Mutating a nanobody against a putative pterin-4-alpha-carbinolamine dehydratase

The target is a bacterial protein, a putative pterin-4-alpha-carbinolamine dehydratase.

Target sequence: MNSDTIAERLRGLAGWSLSGNAIAKEFRFPDFDAAMAFVNAVADIAREEDHHPDLEVGYSRVRVSYTTHSAGGLSERDFASATRVEQLPGR

The binder is a nanobody, numbered sequentially along its chain rather than by an antibody scheme.

Starting design: QVQLQESGGGLVQAGGSLRLSCAVSGITFSKNFMYWYRQAPGKQRELVAIITNYGTPLYADSAKGRFTISRDNTKNTVYLQMDNLKPEDTAVYYCNAVRKTDEYWGQGTQVTVSS

This is the structural model for those sequences.
Amino acid sequence: MNSDTIAERLRGLAGWSLSGNAIAKEFRFPDFDAAMAFVNAVADIAREEDHHPDLEVGYSRVRVSYTTHSAGGLSERDFASATRVEQLPGR
Amino acid sequence: QVQLQESGGGLVQAGGSLRLSCAVSGITFSKNFMYWYRQAPGKQRELVAIITNYGTPLYADSAKGRFTISRDNTKNTVYLQMDNLKPEDTAVYYCNAVRKTDEYWGQGTQVTVSS
Repeated sequence: MNSDTIAERLRGLAGWSLSGNAIAKEFRFPDFDAAMAFVNAVADIAREEDHHPDLEVGYSRVRVSYTTHSAGGLSERDFASATRVEQLPGR
Repeated sequence: QVQLQESGGGLVQAGGSLRLSCAVSGITFSKNFMYWYRQAPGKQRELVAIITNYGTPLYADSAKGRFTISRDNTKNTVYLQMDNLKPEDTAVYYCNAVRKTDEYWGQGTQVTVSS
């Protein structure tokens, strides 16, 4: 995926940023139960899309990262998955 | 030919309960994430709850502890059980179905909570 397309797709995803060969966003929650409920919904998106993020899970925060290893970087699948994550409740 | 039909709205006293239903046809219901949104007069539409195609529920802060989302894939129906209703819950409630890039909306059902 070329850099112009990446920049365009990122403009449509508030709070997501380029981090190396991945796109990522950190979401915050009032407690660990809320964070884990979010993590489980992200997992369900991954099962549906057959495309899995890297997750960093803290007490009240979750960092979601997408990349496509077979593409050597970003693909449309990364942005499609991020768009689905944005349809979940979360900050 | 896709239809999402909400029902179960109405007038209820504060502290009361209602159960909303959304019957879905024309899509493979079991593969869709199902959402409830609401829109009060003069306000933006807001997310209330979601249930994934695997049955994982998530709630907006305003709904936690009072509302329960559930689904019955044999009846192609999603439910919102609303308990301990407050006047600020007054809104039109919409169901919404999402799968990948496909998204569908119902027409809404009115919920009115009197003090």

The site on the target includes a helical stretch running from A37 to E49, the helical residues R84 and Q87, and the loop residues L88 and P89. All structures and binding outcomes here come from computer prediction, not measurement. Every mutation is made in the binder, and each mutant is built from and compared with the best design so far.

1. Problem: Does I50L, in CDR2, bring about stronger predicted binding than the starting design shows? Solution: Yes, much stronger. Isoleucine rests against target P89, while leucine reaches both L88 and P89. Moving the branch point farther from the backbone probably lets the side chain fit this nonpolar patch better. I50L is carried forward.

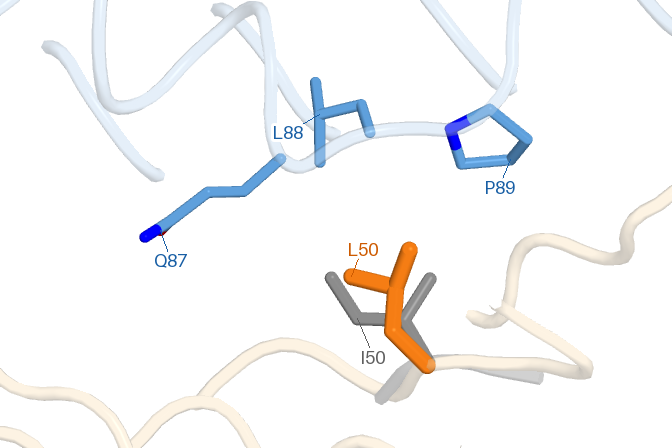
I50L beside target Q87, L88 and P89, with the old side chain in gray, the new one in orange and target residues in blue. These views use one predicted model apiece and draw its polar contacts as dashes; the discussion ignores those that don't recur across predictions.

2. Problem: What is T52I, in CDR2, likely to do to binding? Solution: Likely diminish it greatly. Threonine lies against target A41 and D44 and hydrogen-bonds to D44. With isoleucine, the model cannot place the binder reliably. A larger, nonpolar side chain with no hydroxyl presumably makes a poor neighbor for the aspartate. T52 stays.

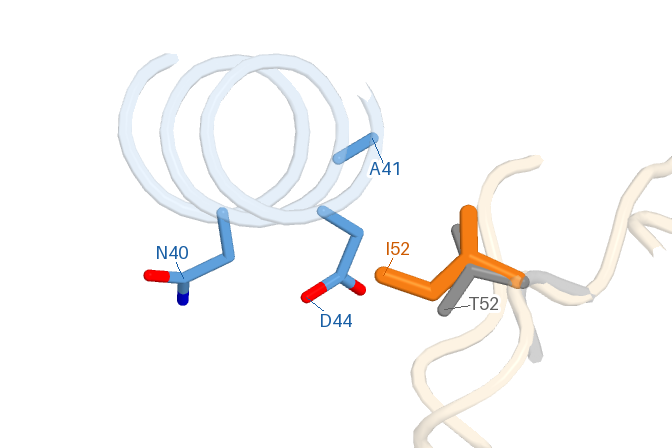
T52I laid onto the earlier design's pose, with target N40, A41 and D44.

3. Problem: Does Y35T, in CDR1, sacrifice binding strength? Solution: Yes, a great deal of predicted strength is lost. In the best design so far, tyrosine leans on target Q87 and hydrogen-bonds to it. Threonine, apparently too short to reach, keeps no stable contact, and binder V98 also parts from target R84. Y35 stays.

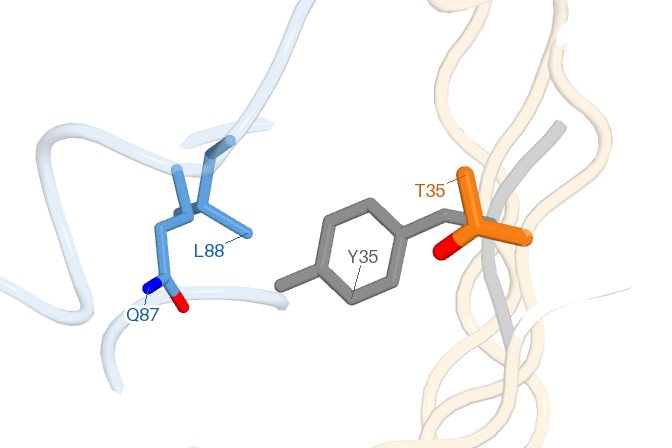
Y35T with target Q87 and L88.

4. Problem: Evaluate R99K, in CDR3: better binder, worse binder, or equivalent? Solution: A much worse binder, by prediction. Arginine only grazes target E48 and R84, and lysine keeps the positive charge but has no consistent contact. Such faint contacts do not explain so large a drop. R99 is kept.

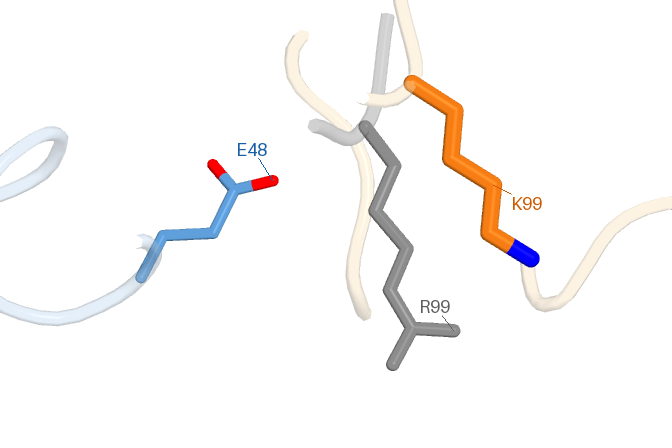
R99K with target E48.

5. Problem: If L58E were made in CDR2, would binding to the target suffer? Solution: Yes, predicted binding would suffer badly. Leucine nestles among target A37, F38, A41, L88 and P89, and the glutamate mutant has no dependable bound position. Burying a charge among these nonpolar residues is probably too costly. L58 stays.

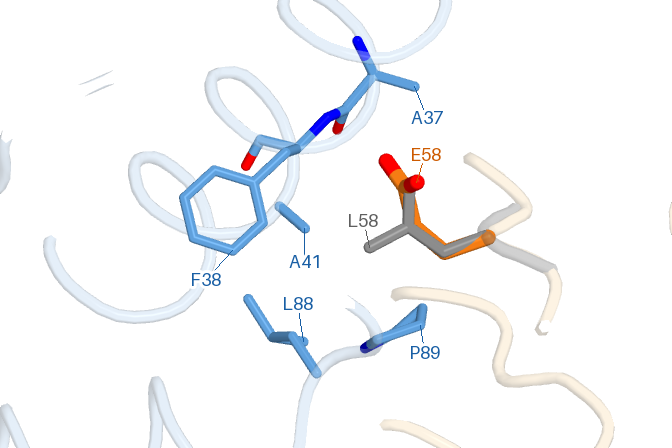
L58E laid onto the earlier design's pose, with target A37, F38, A41, L88 and P89.

6. Problem: Does Y35R bring about stronger binding than that of the best design so far? Solution: No, modelled binding weakens sharply. Arginine merely brushes target Q87, where tyrosine offers a ring and a hydrogen bond. In CDR3, V98 loses target R84, and K100 loses its contact with target E48, backbone hydrogen bond included. A long, flexible side chain seems no substitute for the ring, and Y35 stays.

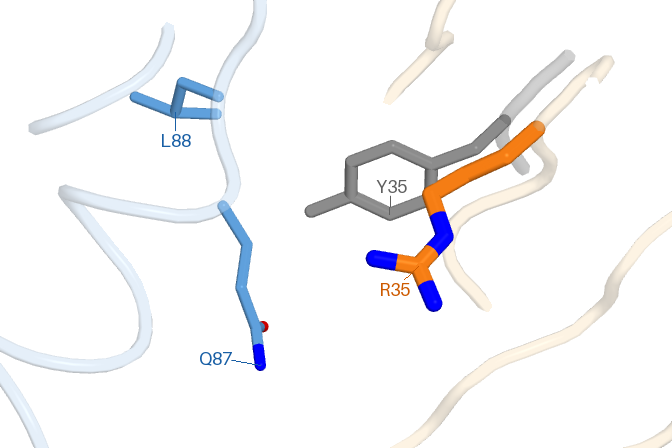
Y35R with target Q87 and L88.

7. Problem: What is Y35F likely to do to binding? Solution: Likely diminish it. Phenylalanine still lies against target Q87 but has no hydroxyl for the hydrogen bond, and binder L58 loses touch with target A41. The drop is smaller than with threonine or arginine, suggesting that the ring does much of the work. The mutation is dropped.

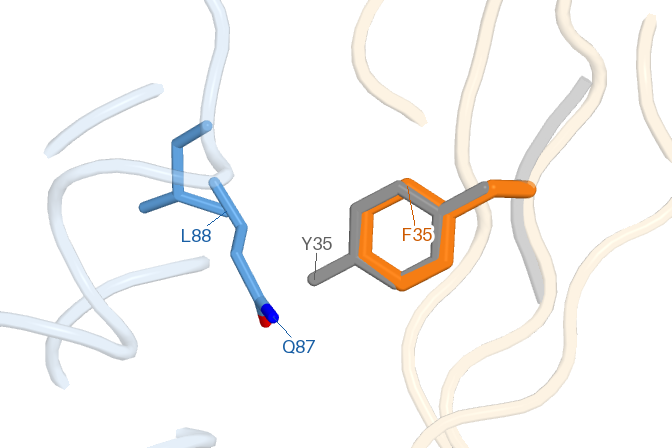
Y35F with target Q87 and L88.

8. Problem: Does T52Y sacrifice binding strength? Solution: Yes, the predicted loss is large. Threonine's fit against target A41 and D44, with its hydrogen bond, gives way to a complex the model is unsure of. Tyrosine has a hydroxyl too, but at the end of a bulky ring, so this position probably needs a small side chain. T52 is retained.

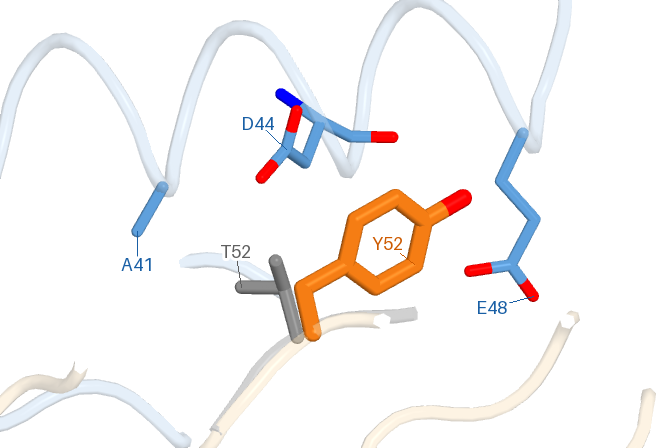
T52Y laid onto the earlier design's pose, with target A41, D44 and E48.

9. Problem: Evaluate T56N, in CDR2: better binder, worse binder, or equivalent? Solution: A better binder, as computed. Threonine touches target N40 and hydrogen-bonds to D44, while asparagine keeps only the bond to D44. Its amide may meet the carboxylate at a better angle, though the contacts alone do not account for the gain. T56N joins I50L in the best design so far.

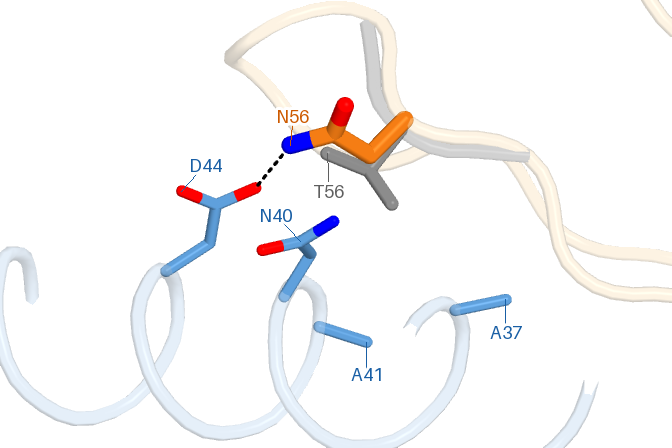
T56N with target A37, N40, A41 and D44.

10. Problem: If N53K were made in CDR2, would binding to the target suffer? Solution: Yes, it is expected to suffer severely. Asparagine just skims target D44, whereas lysine reaches target E48 and forms a salt bridge. Meanwhile binder K100 loses its backbone hydrogen bond to E48, and V98 loses target R84. The new bridge may come at the expense of CDR3's hold. N53 stays.

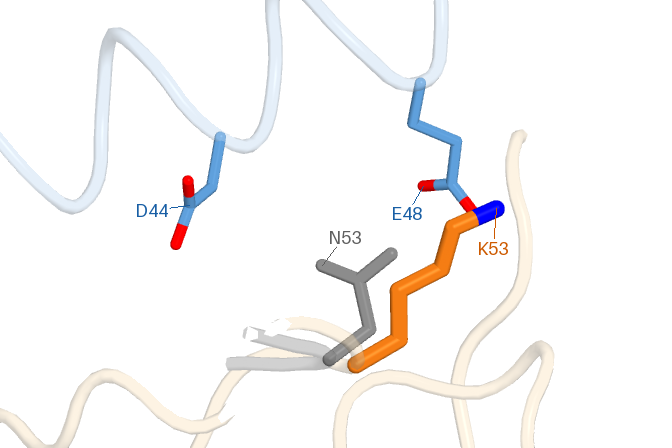
N53K with target D44 and E48.

11. Problem: Does T52I, with T56N now present, bring about stronger binding? Solution: No, predicted binding is far weaker. Threonine still touches target A41 and bonds to D44, and the isoleucine mutant again cannot be placed with confidence. Asparagine at 56 does not appear to make up for the change, so T52 remains.

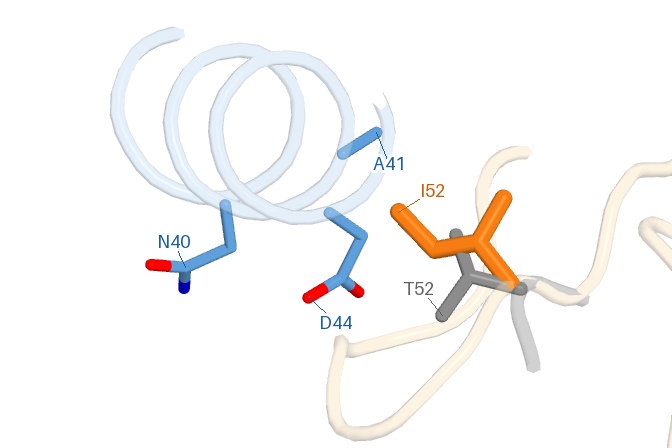
T52I laid onto the earlier design's pose, with target N40, A41 and D44.

12. Problem: What is L50F likely to do to binding? Solution: Likely diminish it a great deal. Phenylalanine keeps leucine's contacts with target L88 and P89 and adds A41. Elsewhere, binder F33 gains target L88, N56 gains N40, and R99 forms a salt bridge with E48. However, binder Y35 no longer rests against target Q87, L58 loses L88, and V98 loses R84. The ring probably crowds its neighbors and shifts the whole interface. L50 stays.

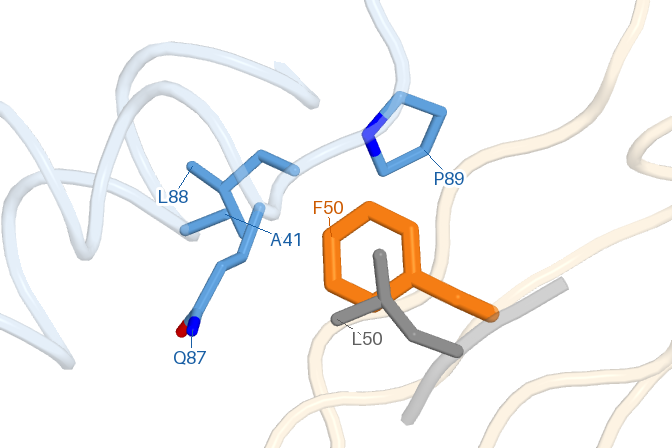
L50F with target A41, Q87, L88 and P89.

13. Problem: Does Y54R, in CDR2, sacrifice binding strength? Solution: No, predicted strength improves. Both side chains lie along target D44 and R47, but arginine adds a salt bridge to D44. That attraction seems to outweigh the repulsion from the nearby positive charge of R47. Y54R is carried forward with I50L and T56N.

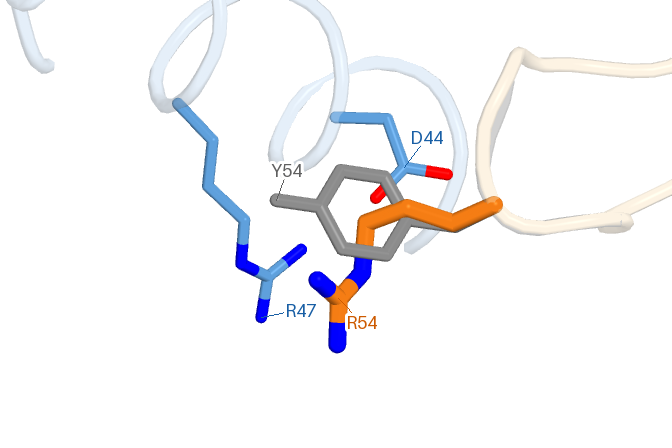
Y54R with target D44 and R47.

14. Problem: Evaluate Y35F in this updated design: better binder, worse binder, or equivalent? Solution: About equivalent in the prediction. The ring stays against target Q87, the hydrogen bond disappears, and binder V98 loses target R84. The same mutation was a setback before T56N and Y54R, so a firmer hold on target D44 may make the hydroxyl less important. With no gain, Y35 is kept.

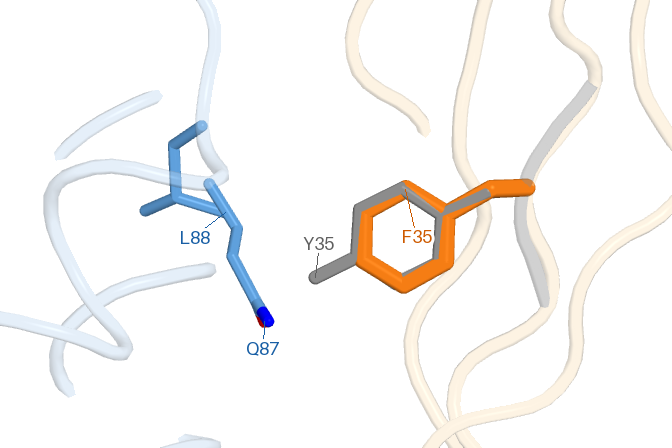
Y35F with target Q87 and L88.

15. Problem: If L58Y were made, would binding to the target suffer? Solution: Yes, modelled binding would suffer greatly. Tyrosine retains target A37, F38 and P89 and reaches G90, but gives up leucine's contacts with A41 and L88. Binder V98 also loses target R84. The ring is probably too long and flat to settle where leucine does. L58 remains.

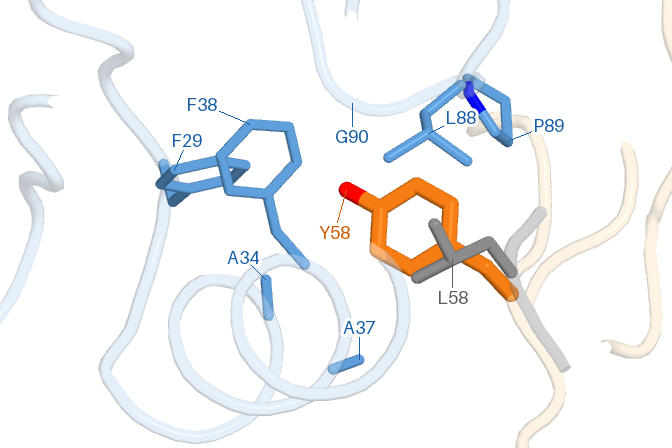
L58Y with target F29, A34, A37, F38, L88, P89 and G90.

16. Problem: Does E103T, in CDR3, bring about stronger binding than that of the best design so far? Solution: No, predicted binding is about the same. Glutamate only just reaches target Q87, and threonine makes no lasting contact, so this position seems to contribute little. The mutation is not adopted.

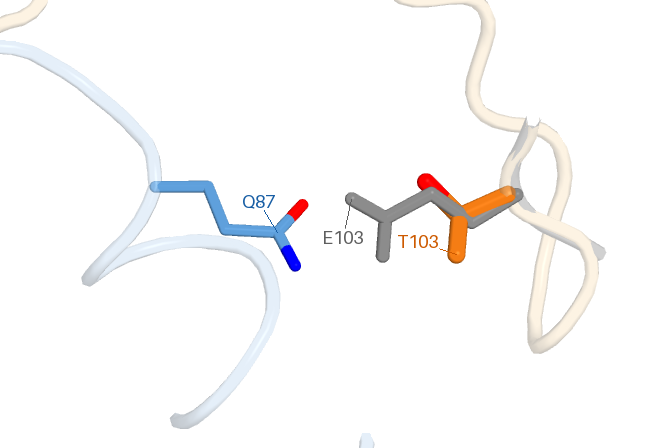
E103T with target Q87.

The best design overall is I50L/Y54R/T56N. It is predicted to bind far better than the starting design, and its interface is modelled with confidence.

Final design: QVQLQESGGGLVQAGGSLRLSCAVSGITFSKNFMYWYRQAPGKQRELVALITNRGNPLYADSAKGRFTISRDNTKNTVYLQMDNLKPEDTAVYYCNAVRKTDEYWGQGTQVTVSS

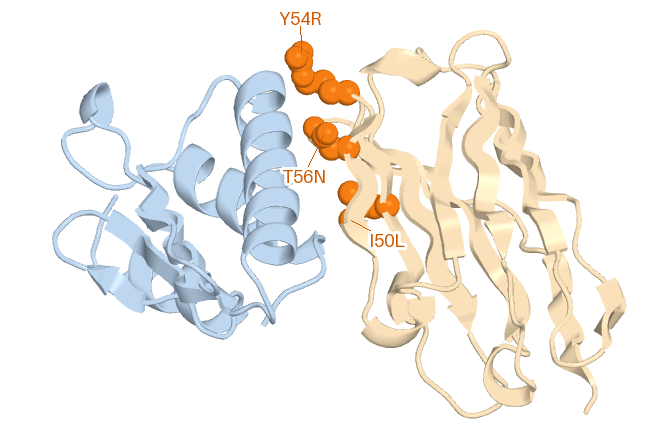
The final complex, with the target in pale blue, the binder in pale orange and the side chains that differ from the start as orange spheres.

The predictions favor a binder that uses CDR2 to cover both a nonpolar patch and an acidic residue. For the patch, they favor leucine at binder position 58, among target A37, F38, A41, L88 and P89, and leucine at 50, against L88 and P89. Around target D44, they favor a small hydrogen-bonding threonine at 52, asparagine at 56 and a salt-bridging arginine at 54.

Beside target Q87, binder position 35 does best with an aromatic ring, and tyrosine is the safer choice. Binder F33 against target D44 and I45, L47 against P89, V98 against R84 and K100 against E48 complete the modelled interface, although these positions were not varied.

The predictions disfavor aromatic rings at 50, 52 and 58, glutamate at 58, isoleucine at 52, threonine or arginine at 35, and lysine at 53 or 99. They favor a new contact or salt bridge mainly when it leaves the neighboring contacts in place.